Side-chain substitutions in a minibinder against a DUF2007 protein

The target was a DUF2007 domain-containing protein from a Flavobacteriales bacterium, and the sequence used may represent one domain of it.

Target sequence: MERNWDKIFVSENPNLVDLFIQLLEEKNIKSVAINKKDSSYTIFGNIELYVKNTDMEKSKEIIDIYHEQNS

The site centred on an exposed target strand, together with neighbouring strands, part of a helix and the N-terminal segment. The binder was a 91-residue miniprotein.

Starting binder: MKILFILTLYLGPNKRIRFEIVRDDDEDEEEDDPDDISLYVYDQNGKPVTLDGSIFEKMMRILYESVDNPEEDIIDAALKITDIIEAIFSQ

The two are predicted to dock like this:
């Protein structure tokens, strides 16, 4: 089966995930945030952020620029 | 009842769809069908969304085909369902 969404980012910090969602939205890039498993896992688990395959290159650029500016 | 995944689809300003994939534990014996999977869809206000029955059935079939497999297959199924939902709500 074909997957149309690829993972671009993983974090346990929901504020950072929300920041990237907003950055992607400013560039008109749709995204999916996945919180896995048990709801209690959301306290200690990771959130995975996905974008469409066609948006991967642009999305990676946005994330890479953020990391360079904040490293 | 146990939530497996919570997914939030971000389609644009003030346009998000959240959906939950849930394992329904029956207190009776479940030996014939040990994994009952349910799908719940909510709009940006947290209100349940009613989907066309044939579309909902297709989405449920995708989930049930993944239930015999590792978690990776369920995530793939969830992303395929996301694609269906995105197509519906982008119009």
């Amino acid at each position: 089966m074909e997957r149309n969404w690829d993972k671009i980012f993983v974090s346990e910090n929901p504020n950072l995930v929300d920041l990237f969602i907003q950055l992607l939205e400013e560039k008109n890039i749709k995204s999916v945030a996945i919180n896995k498993k048990d709801s209690s896992y959301t306290i200690f688990g990771n959130i995975e952020l996905y974008v469409k395959n066609t948006d991967m290159e642009k999305s990676k650029e946005i994330i890479d620029i953020y990391h360079e500016q904040n490293s | 009842m146990k939530i497996l995944f919570i997914l939030t689809l971000y389609l644009g300003p003030n346009k998000r769809i959240r959906f939950e994939i849930v394992r329904d534990d029956d207190e009776d014996e479940e030996e014939d069908d040990p994994d009952d999977i349910s799908l719940y869809v909510y709009d940006q206000n947290g209100k349940p969304v009613t989907l066309d029955g044939s579309i909902f059935e297709k989405m449920m079939r995708i989930l049930y085909e993944s239930v015999d497999n590792p978690e990776e297959d369920i995530i793939d199924a969830a992303l395929k369902i996301t694609d269906i939902i995105e197509a519906i709500f982008s119009q």

In the starting model, the binder's first strand paired with the target through backbone hydrogen bonds, from target Ser31 to Asp38. The binder's second helix covered target Trp5, Val32, Ile34 and Tyr50, and formed salt bridges with target Arg3, Lys30 and Lys52.

Each step modified the best design so far, called the parent. All structures here, and every gain, loss or lack of effect, were computed rather than measured.

1. The first step combined Leu9 to Asp, Pro13 to Tyr and Leu79 to Val. Binder Leu9, on the first strand, touched target Trp5, while Pro13, in a loop, met target Glu25. Leu79, on the second helix, sat among target Arg3, Trp5, Ile34 and Tyr50. The variant scored far below the parent and could not be placed reliably on the target. Putting a charge beside a tryptophan and shortening a central hydrophobic side chain were both plausible causes, although no substitution was tested separately.

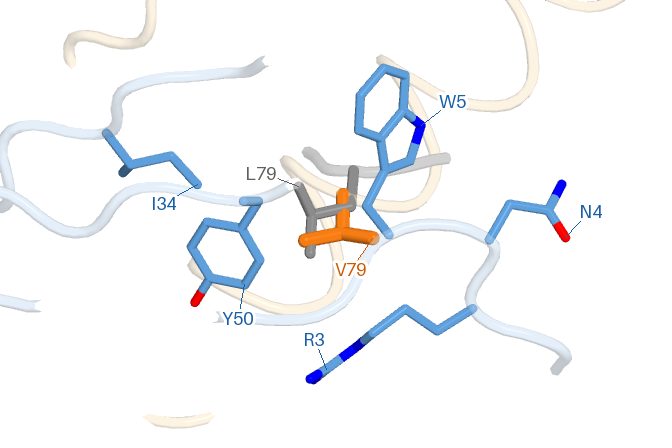
Leu79 to Val, overlaid on the parent's pose, with the old side chain in gray, the new one in orange and target Arg3, Trp5, Ile34 and Tyr50 in blue. The close-ups each come from a single predicted structure, whose polar contacts are dashed; a bond that most other predictions lack is treated as absent in the text.

2. Binder Asp36 to Ala changed a third-strand residue with no steady target contact. Predicted affinity was essentially unchanged, and the parent was kept. Alanine made no lasting contact either, so this charge probably mattered little to the interface.

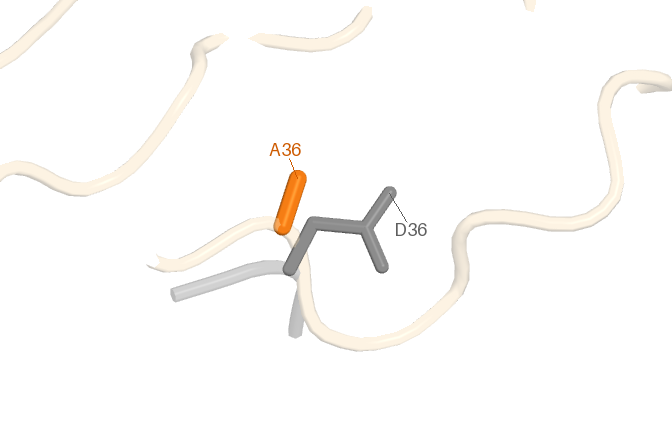
Binder Asp36 to Ala, with no target residue near enough to draw.

3. Glu65 to Leu altered the binder's first helix, at a position with no regular contact with the target. The substitution was predicted to be harmless, but was not carried forward. Leucine also stayed out of the interface. Elsewhere, binder Ile75 came against target Ile34, without evident benefit.

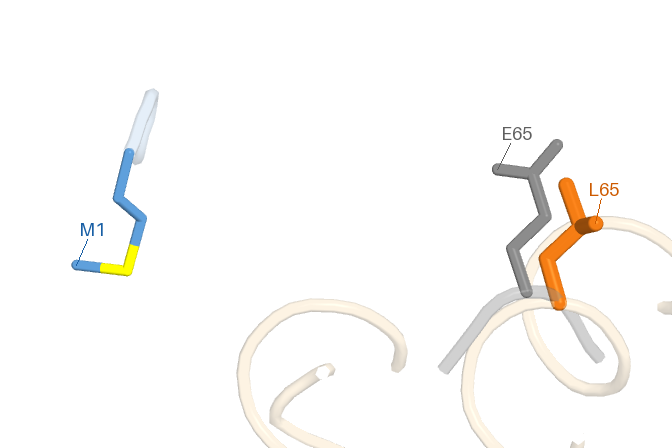
Glu65 to Leu, shown with target Met1.

4. Ile6 to Leu, Gly12 to Arg and Leu79 to Tyr came together. In the binder's first strand, Ile6 shared a backbone hydrogen bond with target Asn35 and Gly12 grazed target Glu25, while helical Leu79 occupied the patch around target Trp5. The variant underperformed severely in silico, leaving no dependable pose to inspect. Tyrosine may have been too bulky for a spot that fitted leucine, but either strand substitution could also have been responsible.

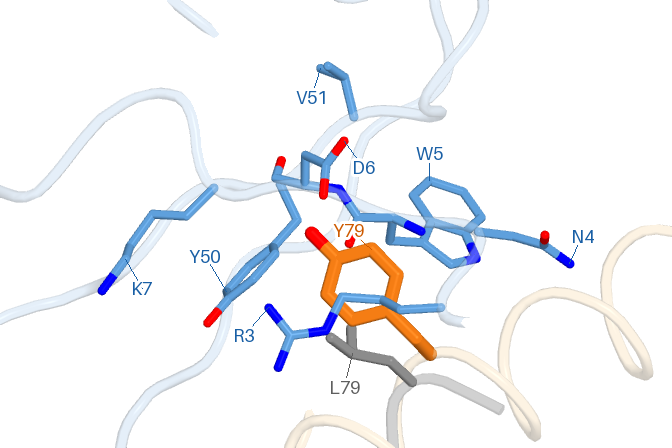
Leu79 to Tyr, overlaid on the parent's pose near target Arg3, Asn4, Trp5 and Tyr50.

5. Lys2 to Arg changed a residue at the start of the binder's first strand that only brushed target Asp38. The variant scored about level with the parent, which stayed in place. Arginine preserved the charge but found no steady partner, suggesting that this side chain contributed little.

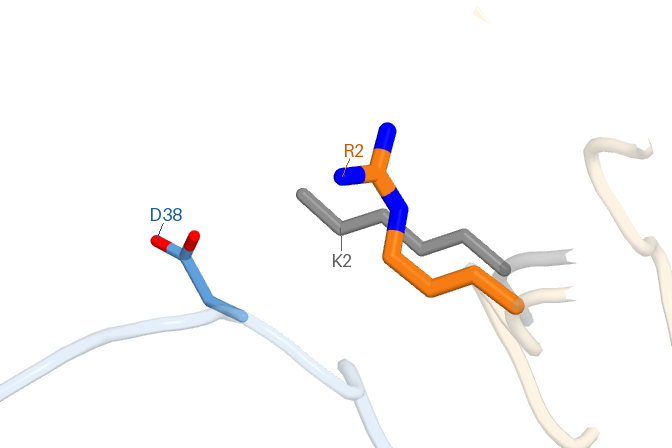
Lys2 to Arg, shown with target Asp38.

6. Tyr10 to Val replaced a first-strand binder residue that rested against target Ile21 and shared a backbone hydrogen bond with target Ser31. The predicted effect was neutral, so tyrosine was retained. Valine kept both interactions, which suggested that the aromatic ring was dispensable. Binder Phe5 also reached target Ile34, and binder Arg16 formed a salt bridge with target Glu25, for no net gain.

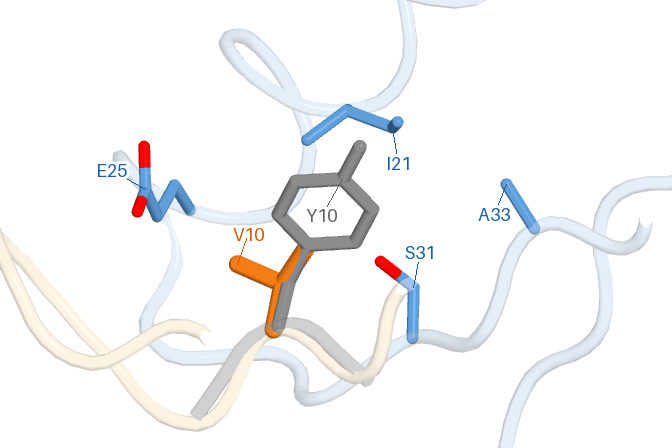
Tyr10 to Val beside target Ile21, Glu25, Ser31 and Ala33.

7. Leu9 to Val shortened the binder strand residue that leaned on target Trp5. Predicted affinity was higher, and this variant became the parent. Val9 lay against target Val32 instead. In the binder's second helix, Ile75 gained contact with target Ile34 as Leu79 lost it, and Glu86 settled against target Lys52. Beta-branched residues favor strand conformations, so valine may have steadied the pairing while keeping the position nonpolar.

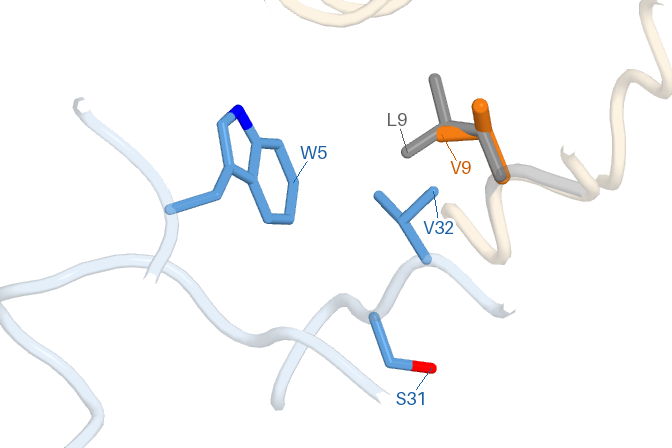
Leu9 to Val beside target Trp5, Ser31 and Val32.

8. Leu7 to Arg changed the first-strand binder residue lying across target Val32 and Ile34. Predicted affinity was much lower, and no trustworthy pose emerged. Because this substitution came alone, the loss could be assigned to it. The likely cause was a charged group placed against two hydrocarbon side chains, which could not compensate for the water it would have to shed.

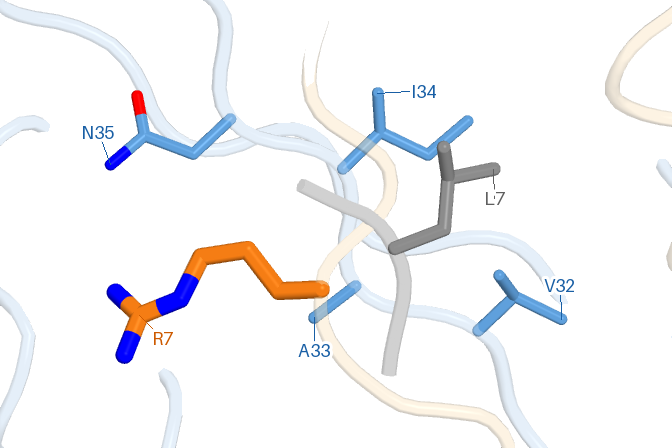
Leu7 to Arg, overlaid on the parent's pose along target Val32, Ala33, Ile34 and Asn35.

9. Glu72 to Pro affected a residue early in the binder's second helix that touched target Met1. The variant performed much like the parent in silico and was set aside. The proline backbone hydrogen-bonded to target Arg3, which binder Ile75 also reached, and binder Glu71 formed a salt bridge with target Lys36. Binder Leu4, however, lost its backbone bond and packing with target Lys37, so gains and losses may have cancelled.

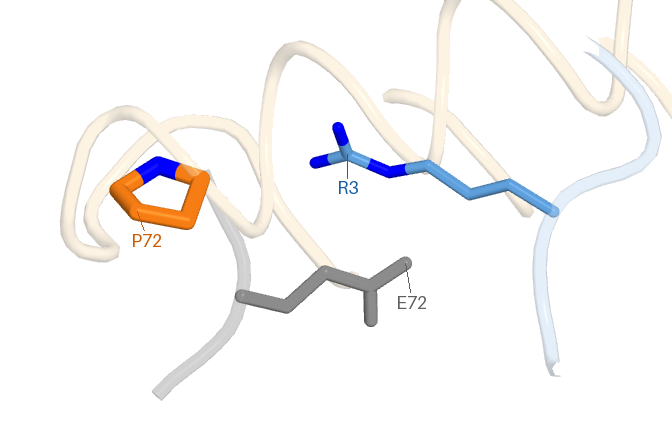
Glu72 to Pro near target Arg3, with the parent overlaid on the variant's pose.

10. Glu72 to Arg reversed the charge of the same binder residue next to target Met1. The modelled interface neither improved nor deteriorated appreciably, and glutamate stayed. Arginine touched target Met1 as before. With acidic, basic and proline residues all tolerated, charge here seemed unimportant.

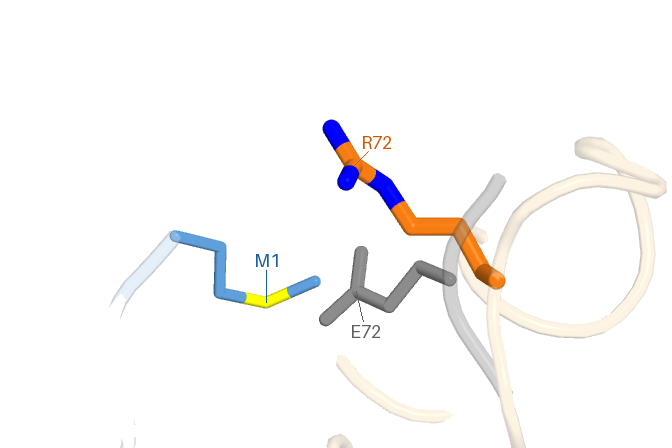
Glu72 to Arg beside target Met1.

11. This step joined Leu7 to Ile, Ala77 to Gly and Lys80 to Gln. Binder Leu7 contacted target Val32 and Ile34, whereas the two second-helix residues had no steady target partners. The variant outperformed the parent in silico and replaced it, carrying all three substitutions forward. Binder Ile7 kept only the contact with target Ile34, Gly77 made none, and Gln80 just reached target Met1. Binder Leu79 regained target Ile34, while Glu86 lost its packing against target Lys52 but kept the salt bridge. A nonpolar, strand-favoring isoleucine was a reasonable explanation, but its contribution could not be separated from the helix changes.

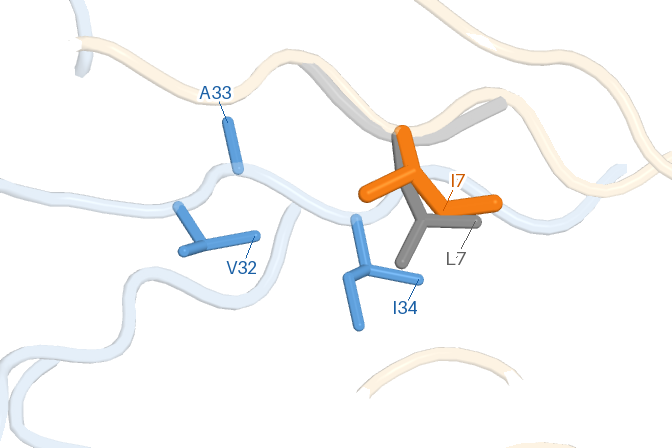
Leu7 to Ile beside target Val32, Ala33 and Ile34.

12. Phe5 to Asp, Glu72 to Asp and Glu86 to Tyr were tried together. Binder Phe5 lay along target Lys36, and Glu72 had no steady contact in this parent. Glu86, on the second helix, rested on target Lys30 and formed salt bridges with it and target Lys52. The modelled interface deteriorated sharply. Binder Asp5 formed a salt bridge with target Lys36, and Tyr86 met target Trp5, Lys30 and the Ser31 backbone, but both Glu86 salt bridges were gone. The pose also shifted, with binder Ile6 now pairing with target Lys37 and binder Thr8 with target Asn35. This two-residue slip in strand register and the lost charge pairs probably outweighed the new contacts, though no single substitution could be blamed.

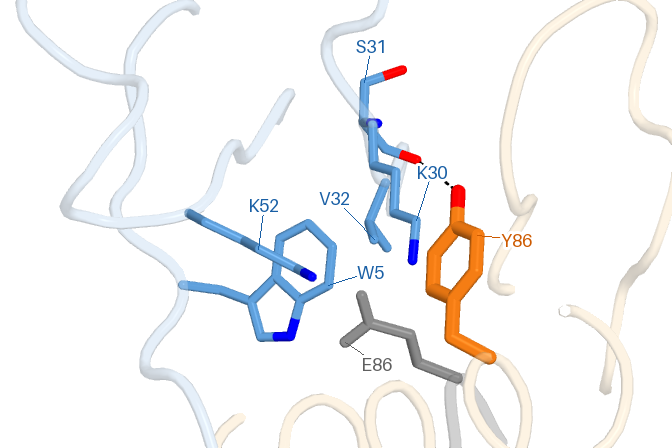
Glu86 to Tyr among target Trp5, Lys30, Ser31, Val32 and Lys52.

13. Phe5 to Trp enlarged the ring on the binder's first strand that lay along target Lys36. It was predicted to be harmless, and the parent was retained. Tryptophan made the same contact, so either ring apparently sufficed to cover the lysine's hydrocarbon stem.

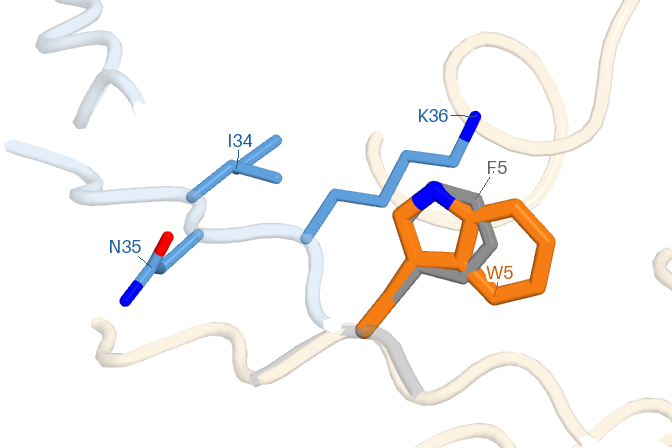
Binder Phe5 to Trp beside target Ile34, Asn35 and Lys36.

14. Ile3 to Val, Asp68 to Asn and Ser90 to Thr spanned the binder's first strand and two helices. Ile3 touched target Lys36, Asp68 had no steady partner, and Ser90 hydrogen-bonded to target Lys30. Predicted affinity stayed about the same, and none was adopted. Binder Val3 contacted target Lys37 while Leu4 stopped packing there, and Thr90 only skimmed target Lys30. These peripheral contacts therefore looked adjustable.

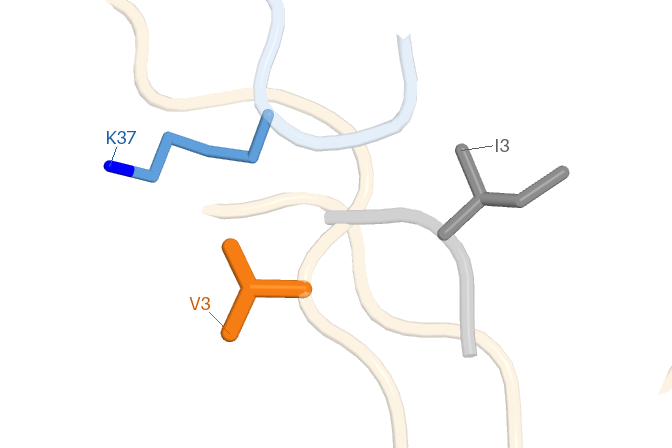
Ile3 to Val near target Lys37, with the parent overlaid on the variant's pose.

15. Ile6 to Thr, Val9 to Ile and Tyr10 to Asn all fell on the binder's first strand. Ile6 touched target Lys37, Val9 met target Val32, and Tyr10 covered target Ile21 and Ser31. The variant scored below the parent and was dropped. Backbone bonds to target Asn35 and Ser31 survived, and binder Asn10 added hydrogen bonds to that serine while still touching target Ile21. However, binder Thr6 and Leu4 no longer packed against target Lys37, and Ile9 made only glancing contacts. The extra polar bonds apparently did not make up for poorer nonpolar packing, although each substitution's share remained unknown.

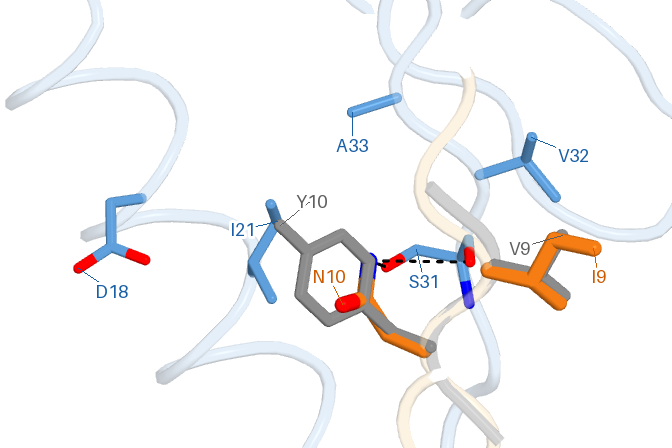
Tyr10 to Asn and Val9 to Ile near target Asp18, Ile21, Ser31, Val32 and Ala33.

16. Lys47 to Arg changed a binder loop residue without a steady target contact. The variant scored on a par with the parent and was not kept. Arginine likewise stayed clear of the target. A hydrogen bond appeared between the backbone of binder Lys2 and target Ser39, with no obvious link to the substitution.

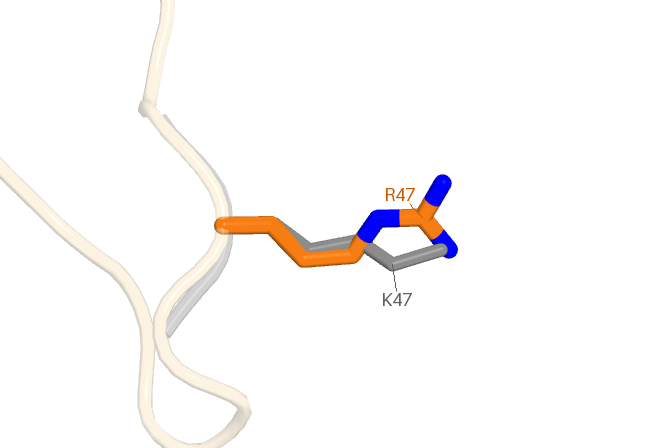
Lys47 to Arg, with no target residue close enough to show.

The best design came from step 11 and scored above the start. It carried Leu9 to Val from step 7, plus Leu7 to Ile, Ala77 to Gly and Lys80 to Gln, and its interface was predicted with confidence.

Final binder: MKILFIITVYLGPNKRIRFEIVRDDDEDEEEDDPDDISLYVYDQNGKPVTLDGSIFEKMMRILYESVDNPEEDIIDGALQITDIIEAIFSQ

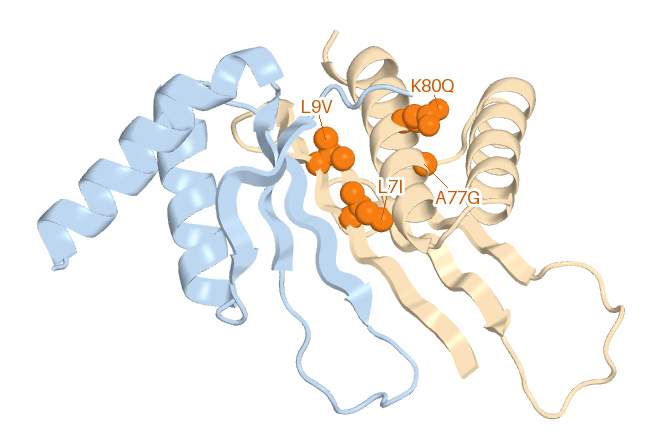
The final complex, with the target in pale blue, the binder in pale orange and the side chains that differ from the start as orange spheres.

Against this target, the predictions favored a strand held in register, with binder Leu4, Ile6, Thr8 and Tyr10 making backbone bonds to target Lys37, Asn35, Ala33 and Ser31, respectively. They favored compact nonpolar side chains at binder positions 7 and 9, facing target Ile34 and Val32. Valine at 9 was the only individually demonstrated gain, while isoleucine at 7 belonged to a helpful combination. Binder position 5 accepted Phe or Trp, and position 10 accepted Tyr or Val.

On the second helix, the best models kept Leu79 against the target's Trp5 patch, Asp76 paired with target Arg3, and Glu86 paired with target Lys30 and Lys52. Binder Leu79 and Glu86 were changed only in combinations, and Asp76 was never varied, so their importance was inferred. The clearest thing to avoid was arginine at binder position 7. Less direct evidence argued against making the strand's packing residues polar, resizing Leu79 or removing the Glu86 charge. Single substitutions at binder positions 2, 36, 47, 65 and 72 made little predicted difference.